# Side-chain swaps in a nanobody against a Tad2 family protein

The target is a Thoeris anti-defense Tad2 family protein from Lactobacillus.

Target sequence: MDKDMGINQAAKKAFQKDCYIQRKSKKDSDIVFYPTNSPSHIEIWSMKKEKMIMPNWNPKLDDLVATDWQLIKKESDPIKRVLSKIIN

Starting nanobody, numbered sequentially along the chain: EVQLVESGGGLVQTGDSLRLSCAASGSINISLYVAWFRQAPGKQRELVARVKDDDSTKYADFAKVRFTISRDTAKQTVYLQMSSLRPEDTAVYYCAVFRIRGFYWGQGTQVTVSS

The two are predicted to dock like this:
């Protein structure tokens, strides 16, 4: 069971573990965030489309103070995904 | 820009050893999920070895005894130590780093093992 996480803790862990972050209150959303230490800052991604929608997420105050952030991982084996894309 | 650069390939004889290196640019986290693949002419690219973030490893059957994958995060380098090389190991060897956003591949390094 995940503890309450503010955005600072969630972003740090996601950067270290290569995860997206999302508010628990937005769990049904296709939108996730990817923290970077680059000019893209925090990127906005679509899980369904597997594409970056936009760099430089501009959070609202509610997002900055929220404590319901969670890490989002893909559960598929990256080896199998790579092989399915390069076969043939 | 993110780059992986393999080196250490070459022409060797059956029974020789080689150590392949894969240098990653500083923004790539090689502590997560890294792998070596190979592709012989006219064949599909195949897994050689991978290591996960918990340091667990997996090897293809042909590599289990003869090859060792490792990494040095301080040097940002992934290695493949190959021993007892055989002509069937002749291929272009690629390193890969798997990230949730996508995969990074190197350009490959040719290993040719003569009889």
């Amino acid at each position: 069971m995940d503890k309450d996480m503010g955005i600072n803790q969630a972003a740090k862990k996601a950067f270290q573990k290569d995860c997206y972050i999302q508010r628990k209150s937005k769990k049904d959303s296709d939108i996730v965030f990817y923290p970077t230490n680059s000019p893209s800052h925090i990127e906005i991604w679509s899980m369904k489309k597997e594409k970056m929608i936009m760099p430089n997420w501009n959070p609202k105050l509610d997002d900055l103070v929220a404590t319901d952030w969670q890490l989002i991982k893909k559960e598929s084996d990256p080896i199998k995904r790579v092989l399915s894309k390069i076969i043939n | 820009e993110v780059q992986l650069v393999e080196s250490g390939g070459g022409l060797v004889q059956t029974g020789d050893s080689l150590r392949l290196s894969c240098a990653a640019s500083g923004s790539i986290n090689i502590s997560l999920y890294v792998a070596w693949f190979r592709q012989a002419p006219g064949k599909q690219r195949e897994l050689v070895a991978r290591v996960k973030d918990d340091d667990s490893t997996k090897y293809a059957d042909f590599a289990k005894v003869r090859f060792t994958i490792s990494r040095d995060t301080a040097k940002q380098t992934v290695y493949l130590q190959m021993s007892s090389l055989r002509p069937e190991d002749t291929a272009v060897y690629y390193c890969a780093v798997f990230r949730i956003r996508g995969f990074y591949w190197g350009q490959g390094t040719q290993v040719t093992v003569s009889s």

Every structure and binding outcome described here is computed rather than measured.

## Design 1

Binder R50 in CDR2 touches target I79, while CDR3's I100 contacts target D18, Y20, Y34, K73 and K74. Does R50->S with I100->L outperform the starting nanobody?

Prediction: No, it underperforms, and no reliable pose emerges. The effects of the two swaps cannot be separated here.

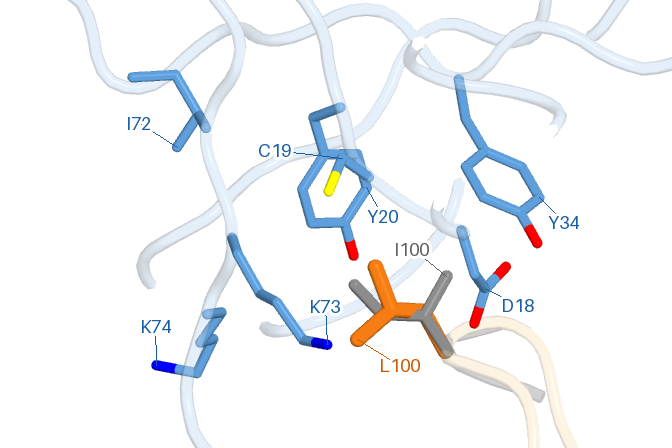
I100->L near target D18, Y20 and Y34, with the old side chain gray, the new one orange and target residues blue. The close-ups each come from a single predicted structure, whose polar contacts are dashed; the discussion ignores those that don't recur across predictions.

## Design 2

Binder I100 also makes a backbone hydrogen bond to target D18. Is I100->L alone predicted to give a better binder?

Prediction: No, a worse one, with no dependable placement. Leucine branches farther from the backbone than isoleucine, which may fit poorly in the starting sequence.

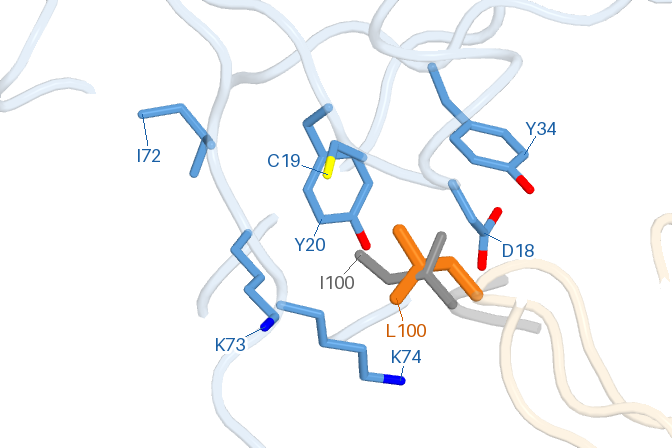
I100->L among target D18, Y20, Y34 and K74.

## Design 3

Binder F103 in CDR3 rests against target R81, V82 and K85. Does binding survive F103->V intact?

Prediction: Yes, it is about the same, and the running best stays. V103 touches only target V82, suggesting that the ring's extra reach is dispensable.

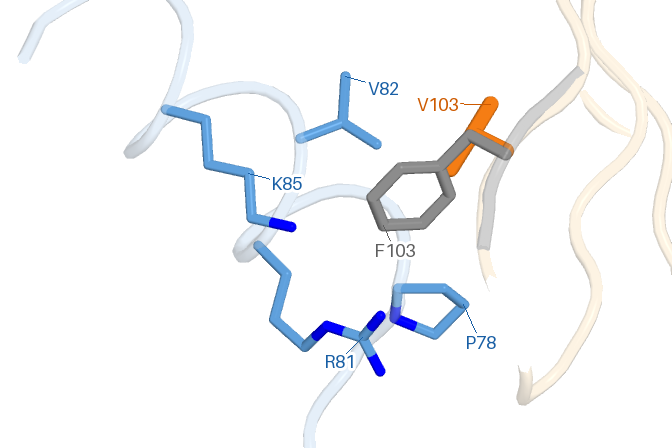
F103->V beside target R81, V82 and K85.

## Design 4

Binder R50 lies against target I79. What would you expect from R50->L?

Prediction: Expect weaker binding, with no convincing pose. Leucine should suit a nonpolar neighbour, so the contact does not explain the loss.

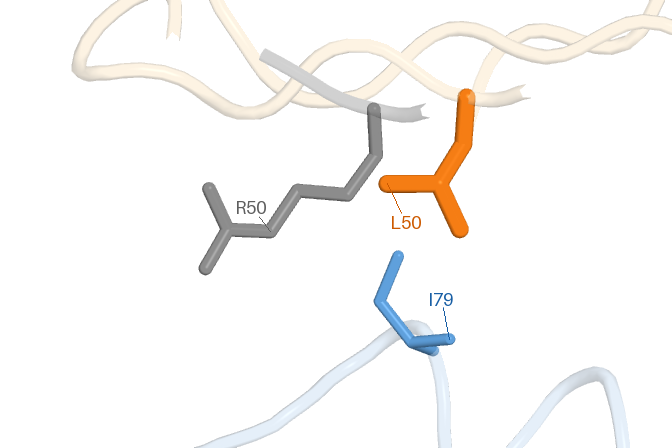
R50->L beside target I79.

## Design 5

Binder Y33 in CDR1 hydrogen-bonds to target D77 and covers P78 and I79. Is it fair to say that Y33->R beats the running best?

Prediction: No, it falls behind, and its placement is uncertain. Arginine could pair with target D77, but its charge may be unwelcome beside nonpolar P78 and I79.

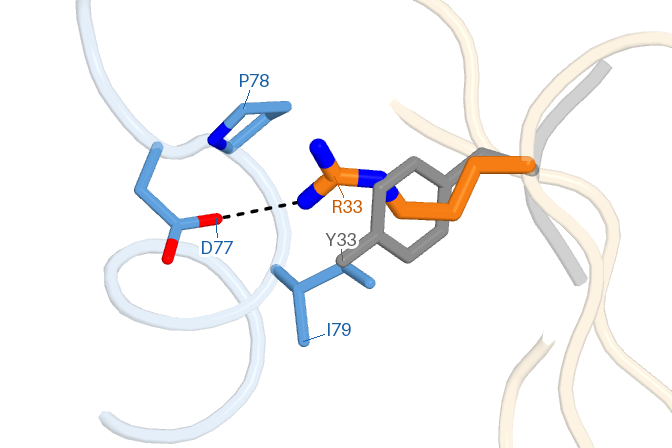
Y33->R near target D77, P78 and I79.

## Design 6

R50->K keeps the binder's positive charge where arginine meets target I79. Is this variant predicted to bind better?

Prediction: No, worse, and without a trustworthy pose. Charge alone apparently cannot stand in for arginine in the starting sequence.

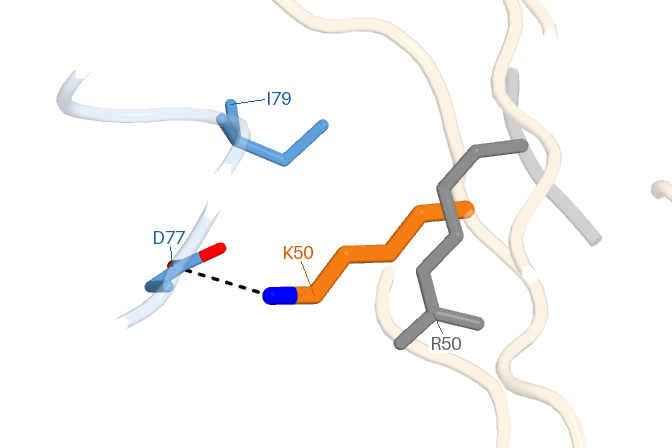
R50->K near target D77 and I79.

## Design 7

Binder K58 in CDR2 has no steady contact. Binder R101 hydrogen-bonds to target Y34, touches W45 and forms a salt bridge with E43, while binder F103 meets target R81, V82 and K85. Does binding withstand K58->T, R101->P and F103->A?

Prediction: No, it weakens, and no clear pose is found. Proline may distort CDR3, or alanine may be too small, but neither swap is isolated.

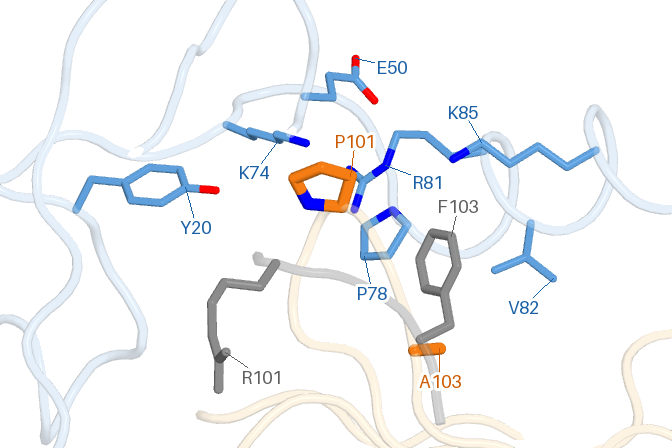
R101->P and F103->A overlaid on the earlier pose, near target Y20, R81 and V82.

## Design 8

Binder Y33 hydrogen-bonds to target D77 and touches P78 and I79, while CDR3's F98 covers target P78, I79 and V82. What should follow from Y33->M with F98->I?

Prediction: Probably stronger binding, and this becomes the running best. M33 keeps target P78, and I98 keeps target V82. Target R81 gains a backbone hydrogen bond from binder R99 and loses contact with binder F103. Slimmer nonpolar side chains may seat the target helix better, though the swaps share the credit.

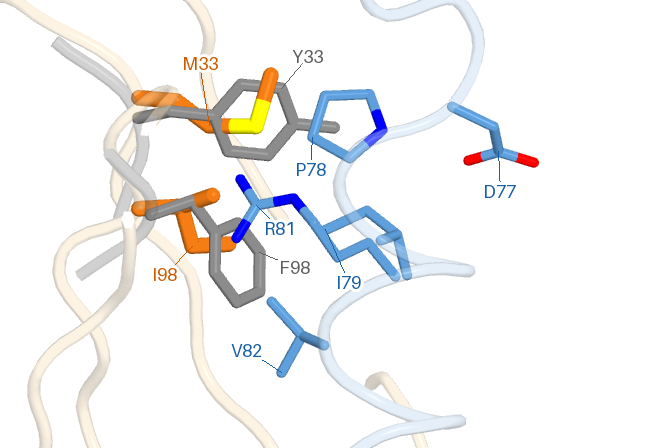
F98->I and Y33->M beside target P78, I79 and V82.

## Design 9

On the target, binder R50 now touches I79, binder I100 meets D18, Y20, Y34 and K73, and binder F103 meets V82 and K85. Do R50->S, I100->L and F103->V together outperform the running best?

Prediction: Yes, by a wide margin, and all three carry forward. S50 only grazes target I79, V103 keeps target V82, and L100 trades target K73 for E75. Binder M33 gains packing against target I79, as does binder R101 against target E43.

These swaps are unhelpful or neutral in designs 1 to 3, so their value seems to depend on each other or on binder M33 and I98.

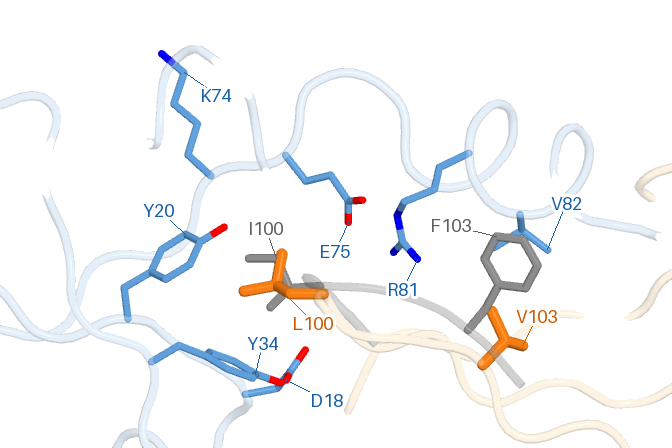
I100->L and F103->V near target Y20, Y34, E75 and V82.

## Design 10

Binder L32 in CDR1 leans on target K17 and D18, and binder L100 sits among target D18, Y20, Y34 and E75. Is L32->F with L100->P predicted to be the better binder?

Prediction: No, far worse, with no credible pose. The ring may crowd its neighbours, or proline may disrupt the backbone hydrogen bond to target D18.

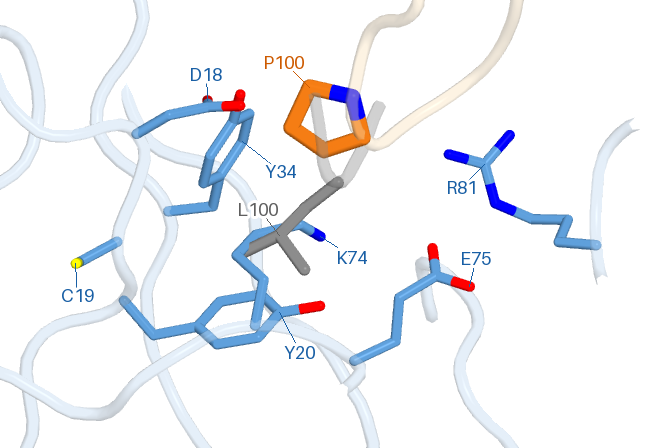
L100->P among target D18, Y20 and Y34.

## Design 11

Binder R101 lies against target Y34, E43 and W45, forming a salt bridge with E43. Does binding survive R101->G?

Prediction: Yes, and it improves, giving a new running best. G101 makes a backbone hydrogen bond to target Y34, and binder L100 reaches target C19. Glycine's flexibility may let the loop settle closer, outweighing the lost salt bridge.

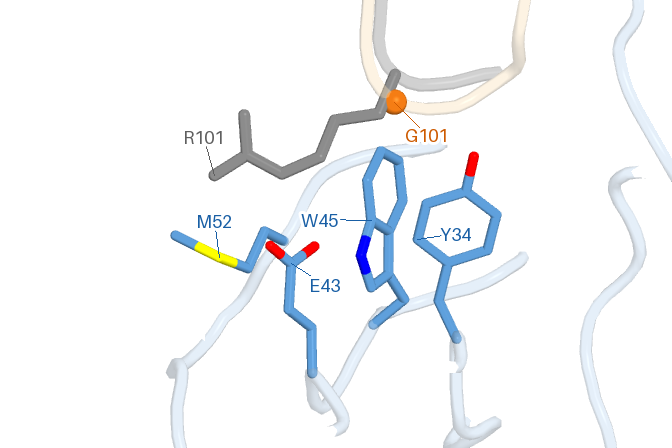
R101->G near target Y34, E43 and W45.

## Design 12

Binder I98 touches target V82, binder R99 engages target D18 and R81, and binder L100 nestles by target Y20 and Y34. What would you expect from I98->H, R99->Y and L100->T?

Prediction: Expect much weaker binding, with the pose unresolved. More polar side chains at 98 and 100 may spoil nonpolar packing, although any of the swaps could be responsible.

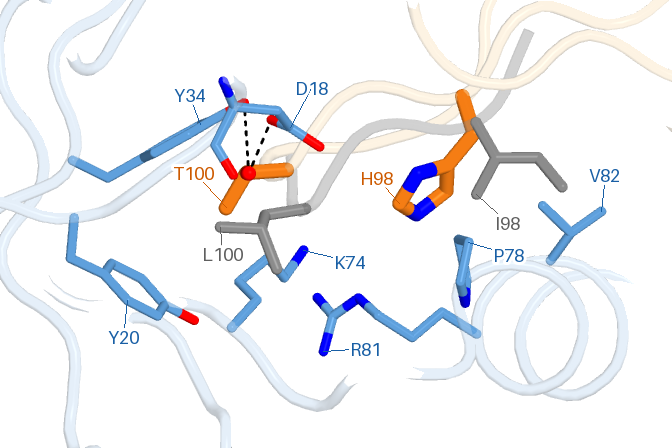
L100->T and I98->H near target Y20, Y34 and V82.

## Design 13

Binder D53 in CDR2 just brushes target K73, while binder L100 contacts target D18, C19, Y20, Y34, K73 and E75. Does D53->E with L100->D surpass the running best?

Prediction: No, it falls far short and cannot be placed reliably. Aspartate at 100 would put negative charge near target D18 and E75, a plausible cause that this pair does not isolate.

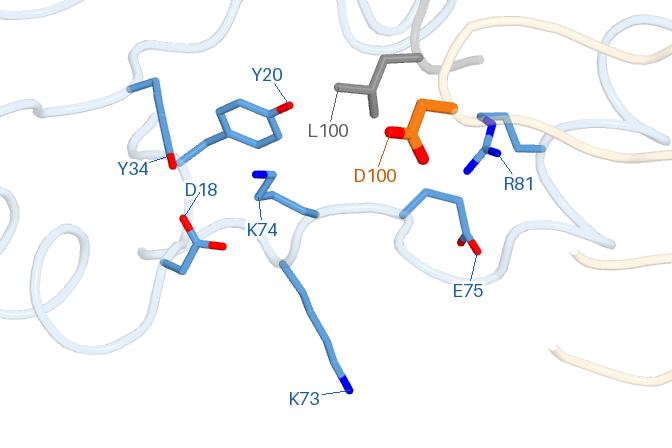
L100->D among target D18, Y20, Y34 and E75.

## Design 14

Binder I98 rests on target V82. Is I98->L predicted to improve binding?

Prediction: No, it is far worse. L98 touches target P78, I79 and V82, and binder R99 gains target F15 and a salt bridge with D18. However, binder F37 loses target I79, and binder L100 loses target C19 and E75. Leucine reaches the same residues as the original phenylalanine, and may likewise seat the helix less well.

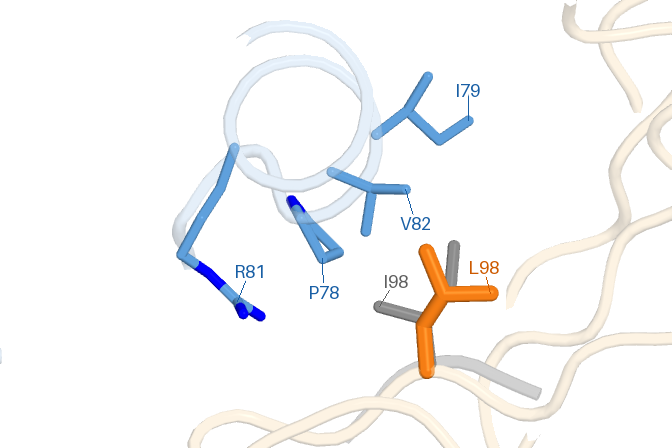
I98->L beside target P78, I79 and V82.

## Design 15

Binder D53 skims target K73, and binder L100 occupies the site around target C19, Y20 and Y34. Does binding hold up under D53->E and L100->I?

Prediction: No, it weakens. E53 sits near the like charge of target D18, and I100 misses target C19. Binder N29 shifts its hydrogen bond from target Q16 to F15, while binder L32 and F37 lose target K17 and I79, respectively. Repulsion and altered branching may both contribute.

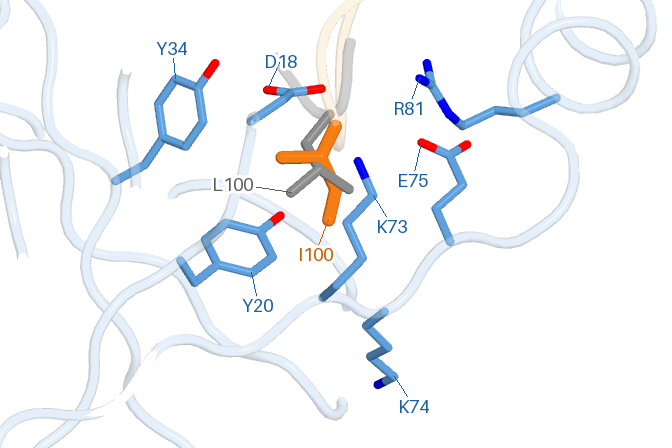
L100->I among target D18, Y20 and Y34.

## Design 16

Binder D53 and G102 make only glancing contact with target K73 and R81, respectively. What is the likely effect of D53->E with G102->F?

Prediction: Expect far weaker binding and no well-defined pose. CDR3 may need glycine's small size or flexibility at 102, and glutamate may again repel target D18.

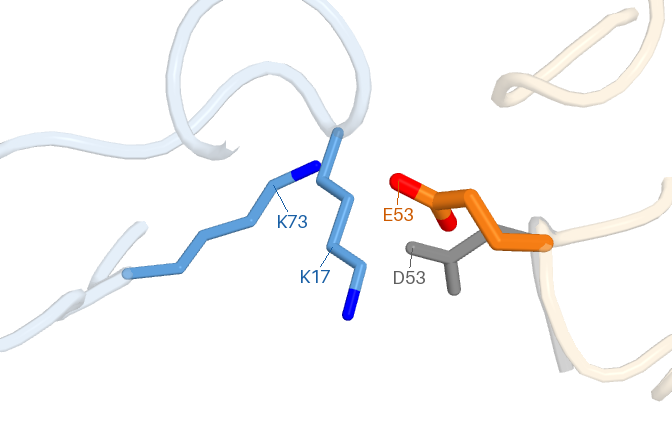
D53->E overlaid on the earlier pose, near target K17 and K73.

## Design 17

Binder D53 grazes target K73, while binder R99 touches target D18 and makes a backbone hydrogen bond to R81. Does D53->S with R99->G outperform the running best?

Prediction: No, it underperforms badly, with no reliable placement. Removing arginine may cost packing and loosen CDR3, though the serine's share is unknown.

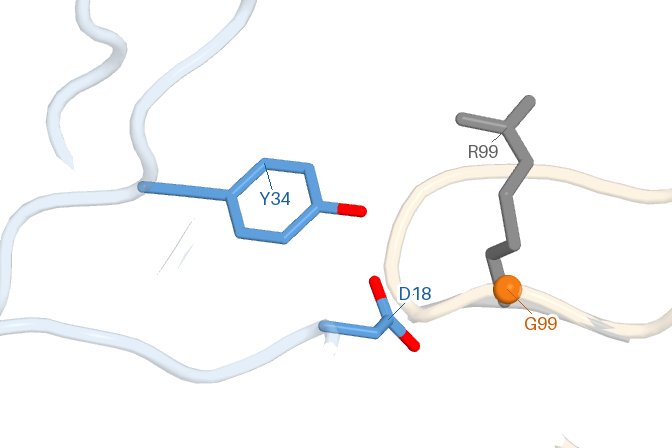
R99->G overlaid on the earlier pose, near target D18 and Y34.

## What this target wants

Design 11 is the overall best, carrying Y33->M, R50->S, F98->I, I100->L, R101->G and F103->V. It is predicted to bind far better than the start, with moderate confidence in its interface.

Final sequence: EVQLVESGGGLVQTGDSLRLSCAASGSINISLMVAWFRQAPGKQRELVASVKDDDSTKYADFAKVRFTISRDTAKQTVYLQMSSLRPEDTAVYYCAVIRLGGVYWGQGTQVTVSS

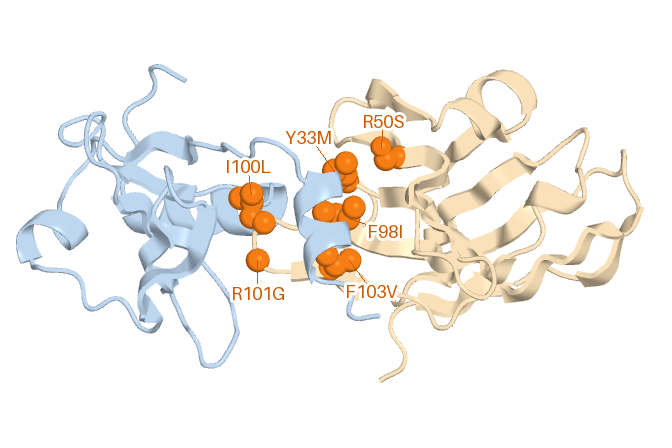
The final complex, with the target pale blue, the binder pale orange and side chains changed from the start as orange spheres.

The predictions favor a nonpolar surface against target P78, I79, V82 and L83, supplied by binder M33, I98 and V103 with framework F37, L47 and W105. Shape matters at 98, where isoleucine is strongly preferred to leucine.

Around target D18, Y20 and Y34, they favor binder L100 followed by a flexible G101, both making backbone hydrogen bonds. Binder L32 and R99 also lie against target D18 and seem worth keeping, although neither is swapped alone. The preference for S50 and L100 appears only in combination with other swaps.

The predictions argue directly against arginine at binder position 33 in the starting sequence. Less certainly, since these come in combinations, they discourage polar or charged residues at 98 and 100, proline at 100 or 101, phenylalanine at 32 or 102, and glutamate at 53.